# Replacements in a minibinder against a phage kinase

The target is a kinase, or one domain of it, from an unclassified Caudoviricetes phage: MNMFTTKDTTFAMMVGLPGSGKSTYAMAVLEQNPEMVYISTDALVQERADALGLTYDDVWPDYIAEATKLCNEAFAAARKAGAPILWDQTNLGVKKRRGLLSQVPKSYTTVALYFEVDEELRQQRIANRPGKTIPEHIDRSMVASYVRPSHEEGFDMLVDVVGVMNYLVPA

The starting binder has 73 residues and four helices: MLSEEQREFLKVAFSDDEEEFEELERALEELLEEGELEPNAVGSVLMAIMEIGPDDEKPYKNAREFLEFILSQ

The predicted pose of the binder on its target:
Amino acid sequence: MNMFTTKDTTFAMMVGLPGSGKSTYAMAVLEQNPEMVYISTDALVQERADALGLTYDDVWPDYIAEATKLCNEAFAAARKAGAPILWDQTNLGVKKRRGLLSQVPKSYTTVALYFEVDEELRQQRIANRPGKTIPEHIDRSMVASYVRPSHEEGFDMLVDVVGVMNYLVPA
Amino acid sequence: MLSEEQREFLKVAFSDDEEEFEELERALEELLEEGELEPNAVGSVLMAIMEIGPDDEKPYKNAREFLEFILSQ
């Protein structure tokens, strides 16, 4: 289903813990919607690491500020151009999500794409990522901070991505 | 003390809320000075700050309590 083709310009915010499947879904969306501006600090850090023959963890401390700046600049350019946007970050808390939404022009249709998976599967996925690690107490902080997006925050549409995928492609 | 790169990260991450940037910077410096945060753990805490941010469920500007929550997990 391609909910991103339309008359309206879409701003899609991805919401989910590490290991919840956001990147896989993002690639599928971008394949069918090559005009969307993809904004992801993870992608920039990983791209830099790949170019240098290093790991994500090796690059993150020295590059994350620049990656964040580049993402902010890409966002500003995309909204000025009226381009559709896929914002791929964890976006766990309500305050951060509302701050980002306040910068989105009213002409956009805003979509929250949220990813809720079994914790056992999520932990397995995290453990299988060479070179990209999360300290346990940081992950616990993320879990404790996650708030499912709601319409009261200002989204036009909320999508339970994992729930939809499970319905369409049952195990 | 936070490095120049660490300060730049906070400034960029909170560019739309200078007050929150200043409060987080101050709280991090205080925790480091008090020995509650080890210098080699700052990177992990910065990752948590980026991924979480202060919660709307706590509307007061208390960066110290937010960081203590992260450290307590």

The site spans several target helices and nearby loops. Binder helix 1 lies against target I64, A65, T68 and K69, while helix 2 offers E20 to target K95. Helix 3 reaches target W60, T90, K96, I138 and M142, and the binder's C-terminal end meets the target stretch from H137 to A144.

All structures and binding effects described here are computed, not measured. Each mutant is compared with the parent, the best design up to that point. Replaced residues always belong to the binder, and the residues they contact to the target.

## E8->Y, F9->W, V12->H and E51->D

In helix 1, E8 grazes target A65, F9 packs on I64 and A65, and V12 on T68 and K69. E51, in helix 3, hydrogen-bonds to target T90 and rests against M142.

These replacements seem highly unfavorable to predicted binding. No reliable pose emerges. Three larger rings may crowd helix 1, and aspartate may be too short to reach T90.

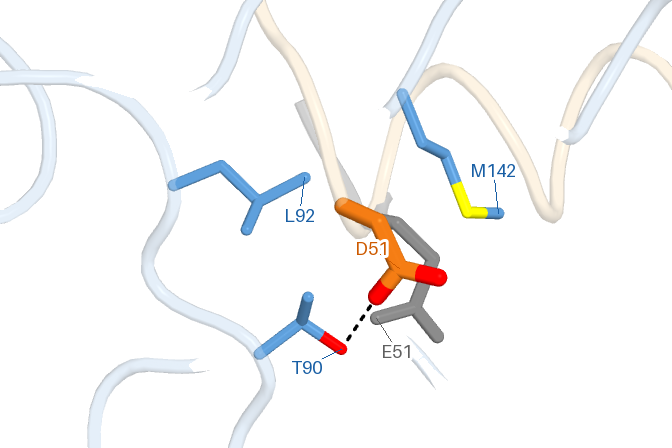
E51->D near target T90, L92 and M142, with the old side chain gray, the new one orange and target residues blue. These views use one predicted model apiece and draw its polar contacts as dashes; the text counts only contacts that most of the models share.

## L46->W, I52->N, D56->W and F69->L

L46 brushes target W60, and D56 brushes K95. I52 packs on target S141, M142 and S145, and F69 on S141 and A144.

For this mutant, predicted binding strength shrinks sharply. Its placement is uncertain, but asparagine and leucine plausibly cover the S141 helix less well than the residues they replace.

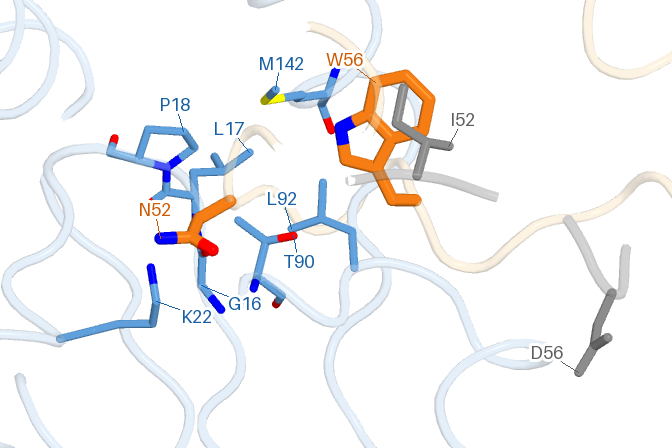
I52->N and D56->W, shown with target residues including K22, T90, L92 and M142.

## E5->Q and M50->F

E5, in helix 1, sits near the like charge of target D62. M50, in helix 3, packs on target T41 and I64 and forms a backbone hydrogen bond with K96.

In this mutant the modelled interaction is strengthened, and it becomes the parent. Q5 packs on D62, F50 keeps the T41 and K96 contacts but loses I64, and binder E8 gains a salt bridge to target K69. Relief of charge repulsion is a likely contributor, though the two replacements cannot be separated.

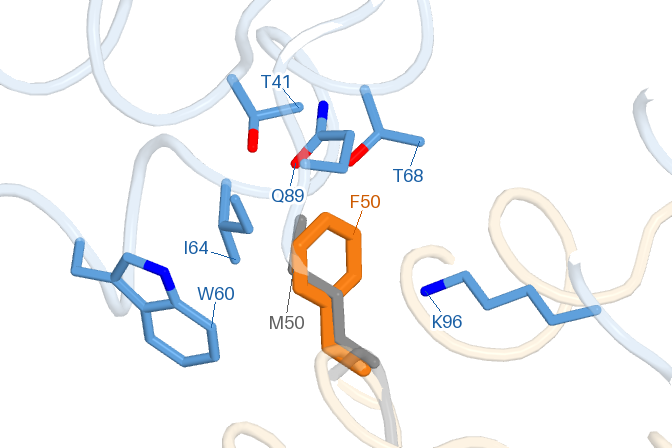
M50->F among target T41, W60, I64 and K96.

## V12->A and A13->M

V12 lies against target T68 and K69, while its neighbor A13 has no steady contact.

Once both replacements are made, the predicted interaction is strengthened, giving a new parent. A12 keeps T68 and adds a backbone hydrogen bond with target N72, and M13 grazes T68. Binder F9 now reaches T68, D16 meets Q103, and D56 forms a salt bridge with K95. The smaller alanine may let helix 1 settle closer.

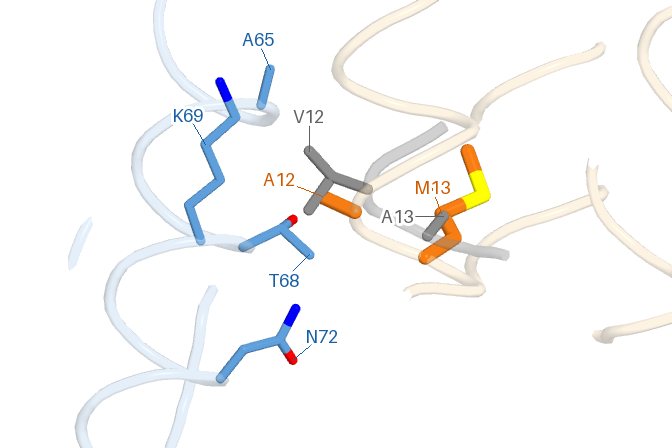
V12->A and A13->M beside target A65, T68, K69 and N72.

## S15->P, R26->E and A48->G

Loop residue S15 lightly touches target N72, R26 in helix 2 has no steady partner, and A48 in helix 3 packs on target I138.

Given these replacements, the mutant is expected to fall far short of the parent. No pose is dependable. Proline restricts a backbone and glycine loosens it, but the contacts do not identify a cause.

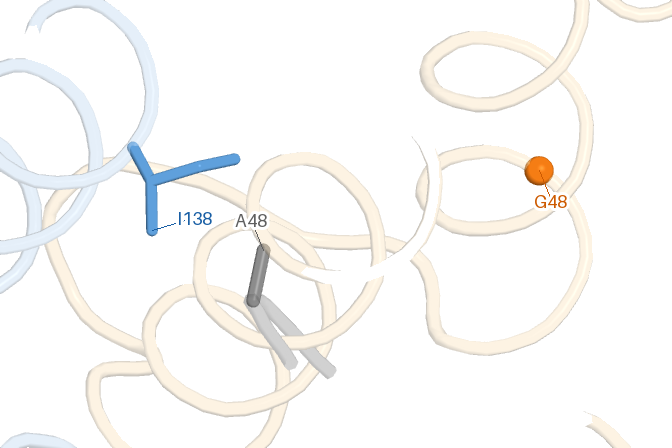
A48->G next to target I138.

## F9->I, I52->S, P54->Q and D55->V

F9 now spans target W60, I64, A65 and T68, and I52 covers S141, M142 and S145. In the loop after helix 3, P54 grazes target K95 and D55 hydrogen-bonds to the backbone of V94.

This set appears strongly unfavorable to predicted binding. I9 contacts W60, P61 and I64 but not A65 or T68, and S52 only skims L92 and S145. Q54 packs on K95 and K96, while V55 lacks the V94 bond. Shrinking two hydrophobic side chains probably outweighs the added loop contact.

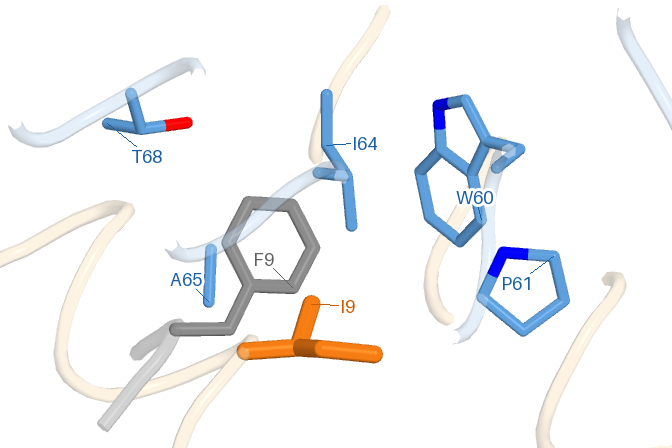
F9->I against target W60, P61, I64, A65 and T68.

## M13->Q and D56->S

M13 just reaches target T68, and D56 is salt-bridged to K95.

Computed binding strength drops steeply. Q13 still grazes T68, but S56 has no steady contact. Binder E8 also loses its salt bridge, and F9 loses W60 and T68, suggesting that both helix 1 and the loop sit less snugly.

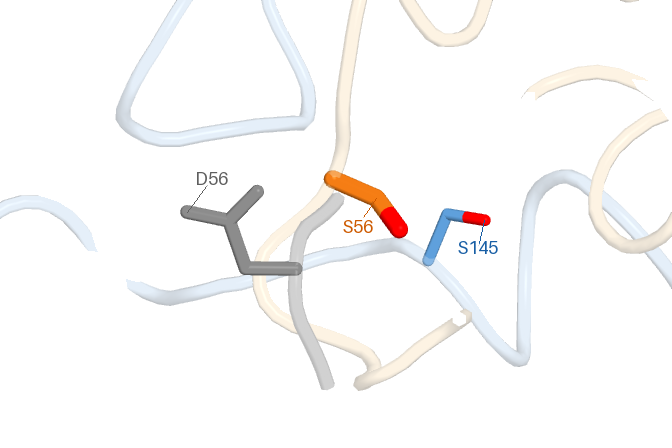
D56->S, shown with target S145.

## A12->K, I52->N and D56->Q

A12 meets target T68 and N72, I52 lies on the S141 helix, and D56 pairs with K95.

The modelled interaction is greatly weakened, with no well-defined complex. Lysine would bring bulk and positive charge near target K69, while asparagine would put a polar group where isoleucine packs.

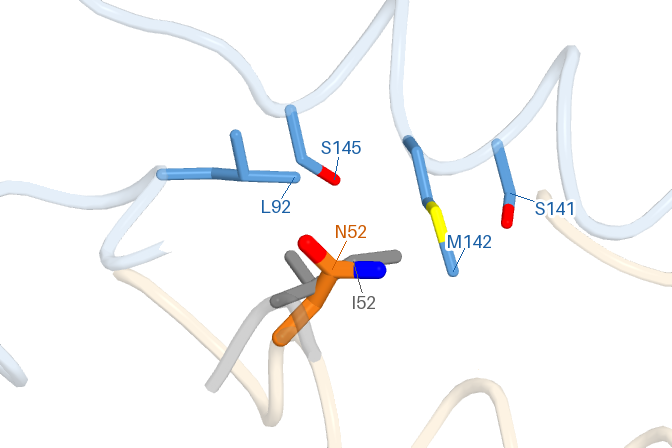
I52->N near target L92, S141, M142 and S145.

## E8->R, A12->R and M13->W

Along helix 1, E8 pairs with target K69, A12 contacts T68 and N72, and M13 brushes T68.

With all three replaced, the predicted interaction is badly undermined. The pose is unresolved, but two arginines near K69 would be expected to turn attraction into repulsion, and all three side chains need more room.

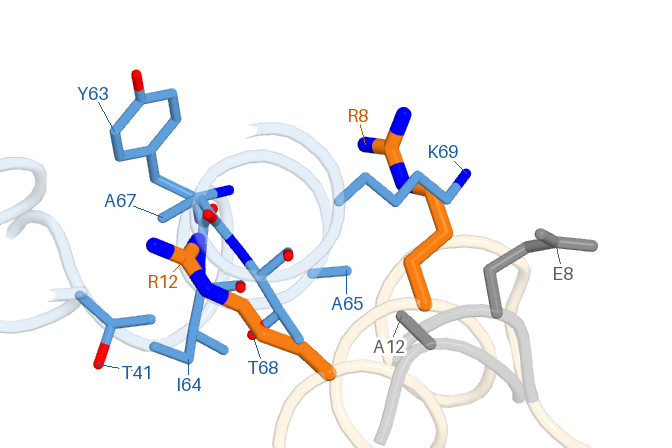
A12->R and E8->R facing target I64, A65, T68 and K69.

## K58->F and Q73->K

K58, in a loop, grazes target A144. The terminal Q73 packs on target H137 and S141 and has a backbone hydrogen bond with R140.

This mutant is expected to bind far less well than the parent. It has no trustworthy pose; a lysine near the positive R140 is one possible reason.

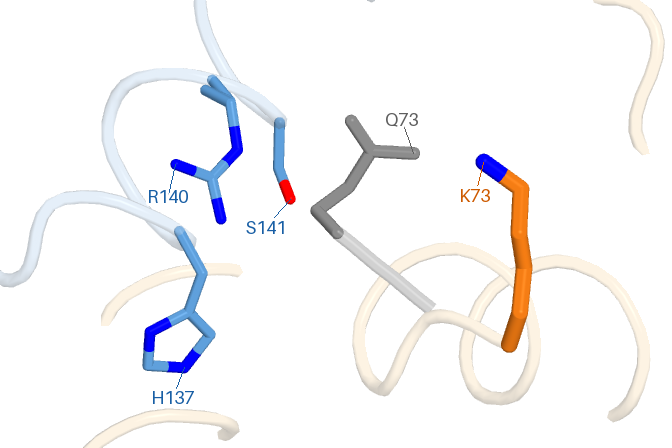
Q73->K beside target H137, R140 and S141.

## F9->W and Q73->D

F9 fills the target patch from W60 to T68, and Q73 rests on H137 and S141.

The pair looks very unfavorable to predicted binding, and no clear pose is found. Tryptophan may be too large for the patch. Aspartate might seem suited to R140, but it offers less packing surface than glutamine.

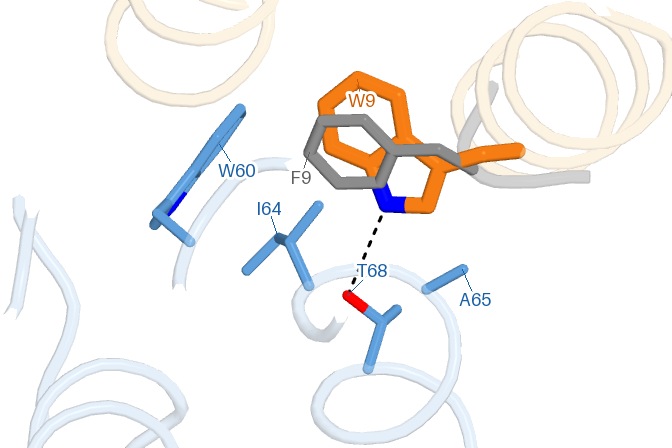
F9->W against target W60, I64, A65 and T68.

## D16->G, E20->L, E22->R and I52->N

D16 contacts target Q103, E20 forms a salt bridge with K95, E22 has no steady partner, and I52 packs on the S141 helix.

Predicted binding strength falls a long way, leaving the placement uncertain. Leucine cannot keep the salt bridge. Every mutant with N52 has fared poorly, which suggests a need for hydrophobic packing there, although that replacement never appears alone.

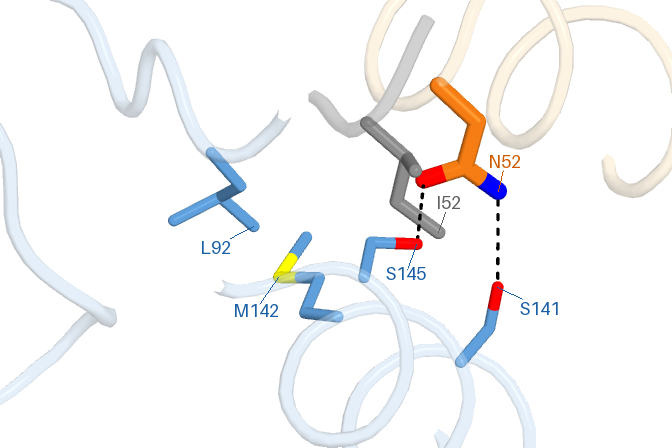
I52->N among target L92, S141, M142 and S145.

## A48->F and D56->L

A48 sits against target I138, and D56 pairs with K95.

The computed interaction is much weakened, and no convincing pose remains. A phenyl ring probably cannot fit where a methyl group already meets I138.

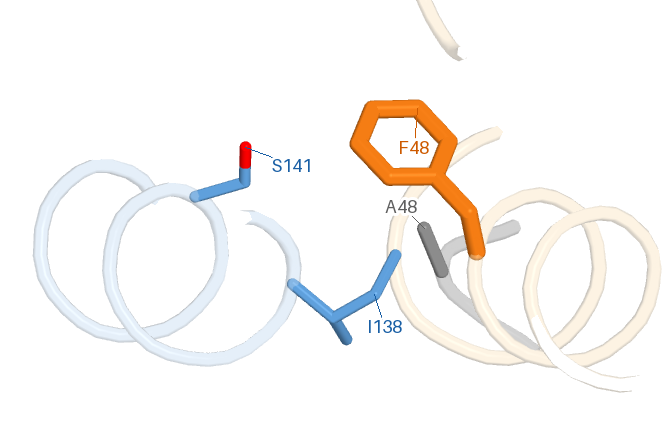
A48->F near target I138 and S141.

## S15->P, S44->A and D56->P

S15 skims target N72, S44 in helix 3 packs on I138, and D56 holds its salt bridge to K95.

Once these replacements are made, the modelled interaction is strengthened, and the mutant becomes the parent. P15 still skims N72, A44 packs on I138, and P56 packs on K95, while binder D16 loses Q103. Alanine suits both a helix and a nonpolar partner, and the prolines may stiffen their loops. The salt bridge from position 56 is evidently dispensable here.

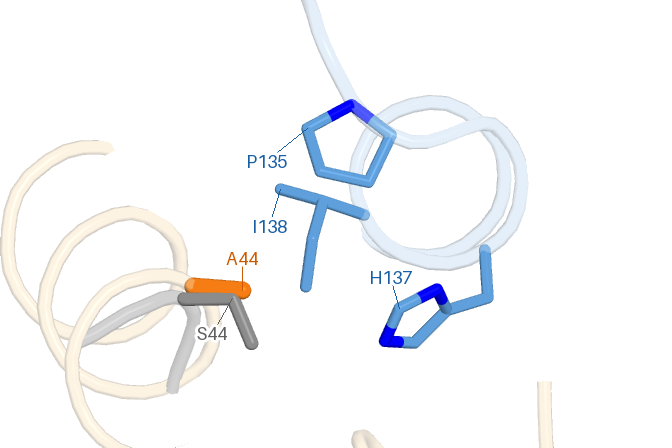
S44->A beside target P135, H137 and I138.

## R26->E, A48->G, P54->I and F66->L

A48 packs on target I138 and P54 grazes K95. Neither R26 nor F66, in helix 4, has a steady target contact.

This mutant is expected to surpass the parent, and it is carried forward. I54 gains a backbone hydrogen bond with K95, perhaps because removing proline frees the loop. G48 only brushes I138, and E26 and L66 remain out of contact. Binder E51 trades a backbone bond with T90 for packing, F50 loses T41, and I52 loses M142.

R26->E and A48->G earlier accompanied S15->P in a large predicted loss, yet this design holds all three. Their effect seems to depend on the surrounding sequence.

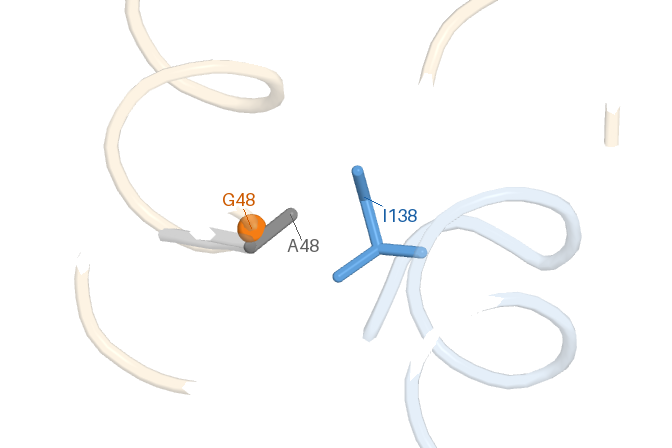
A48->G, shown with target I138.

## Q5->E and A12->V

Q5 packs on target D62, and A12 contacts T68 and N72. Both replacements restore starting residues.

The reversions appear highly unfavorable to predicted binding, and no firm pose results. Renewed repulsion from D62 and extra bulk at T68 are plausible causes, consistent with the earlier gains that accompanied Q5 and A12.

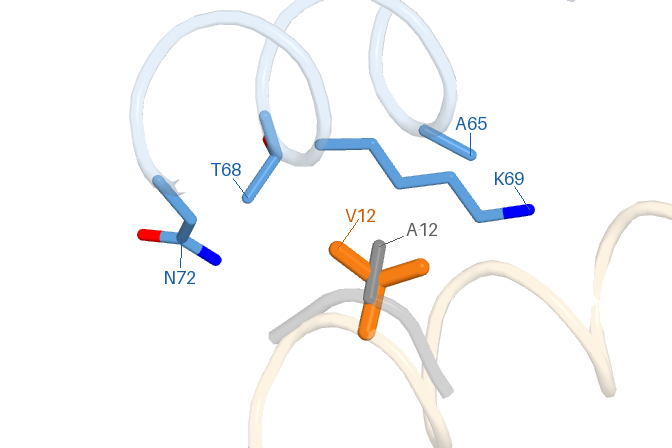
A12->V facing target A65, T68, K69 and N72.

## I54->E and D55->E

I54 has a backbone hydrogen bond with target K95, and D55 packs on the same lysine.

Predicted binding strength declines sharply. E54 packs on K95 and forms a salt bridge with it, but binder E20 loses its own, and E55 only grazes G93, V94 and K95. Binder E51 and I52 regain contacts with T90 and M142. The new glutamate may simply displace E20, though the contacts do not explain so large a loss.

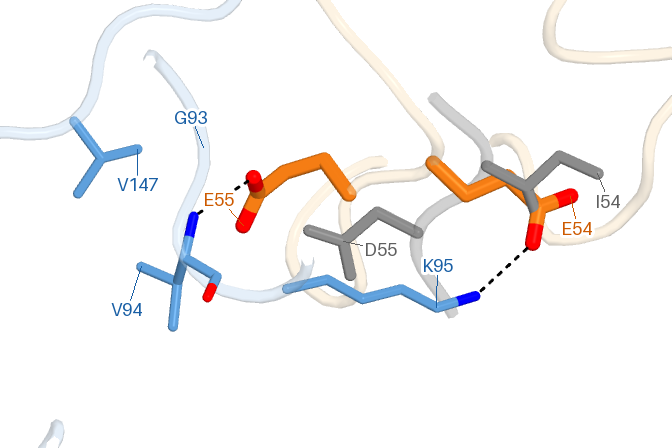
I54->E and D55->E near target G93, V94, K95 and V147.

## What the target wants from a binder

The best design is the mutant that introduced R26->E, A48->G, P54->I and F66->L. It also inherits Q5, A12, M13, P15, A44, F50 and P56. Its modelled interface is confident, and it is predicted to bind far better than the start.

Its sequence is: MLSEQQREFLKAMFPDDEEEFEELEEALEELLEEGELEPNAVGAVLMGIFEIGIDPEKPYKNARELLEFILSQ

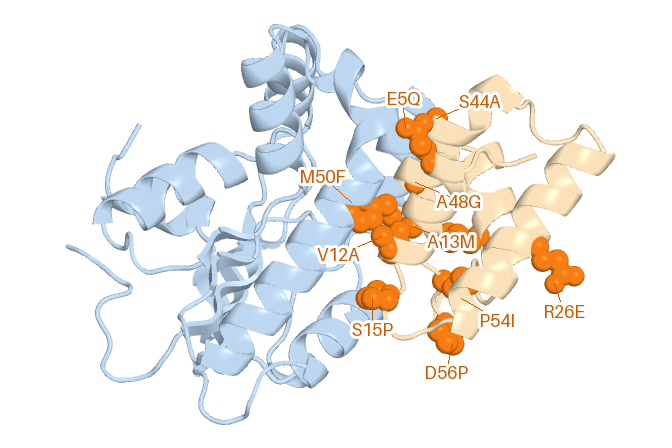
The final complex, with the target pale blue, the binder pale orange and side chains that differ from the start as orange spheres.

Most replacements were made in groups, so preferences at single positions are inferences. On binder helix 1, the predictions favor neutral Q5 beside target D62, acidic E8 opposite K69, phenylalanine at 9 on W60, I64 and A65, and a small residue at 12 against T68 and N72.

On helix 3, they favor small side chains at 44 and 48 facing target I138, with M47 covering W60 and I138. The backbone bond between F50 and target K96 is retained, as are glutamate at 51 for T90 and hydrophobic I52 for S141 and S145. Binder F69 and Q73 complete the cover of the S141 helix. Target K95 is best served by a salt bridge from E20 and close contact with the loop of I54, D55 and P56.

The predictions argue against bulk at binder positions 12 and 48, tryptophan at 9, polar residues at 52 and charged side chains at 73. They also disfavor like charges opposite target D62 or K69, and further glutamates crowding K95.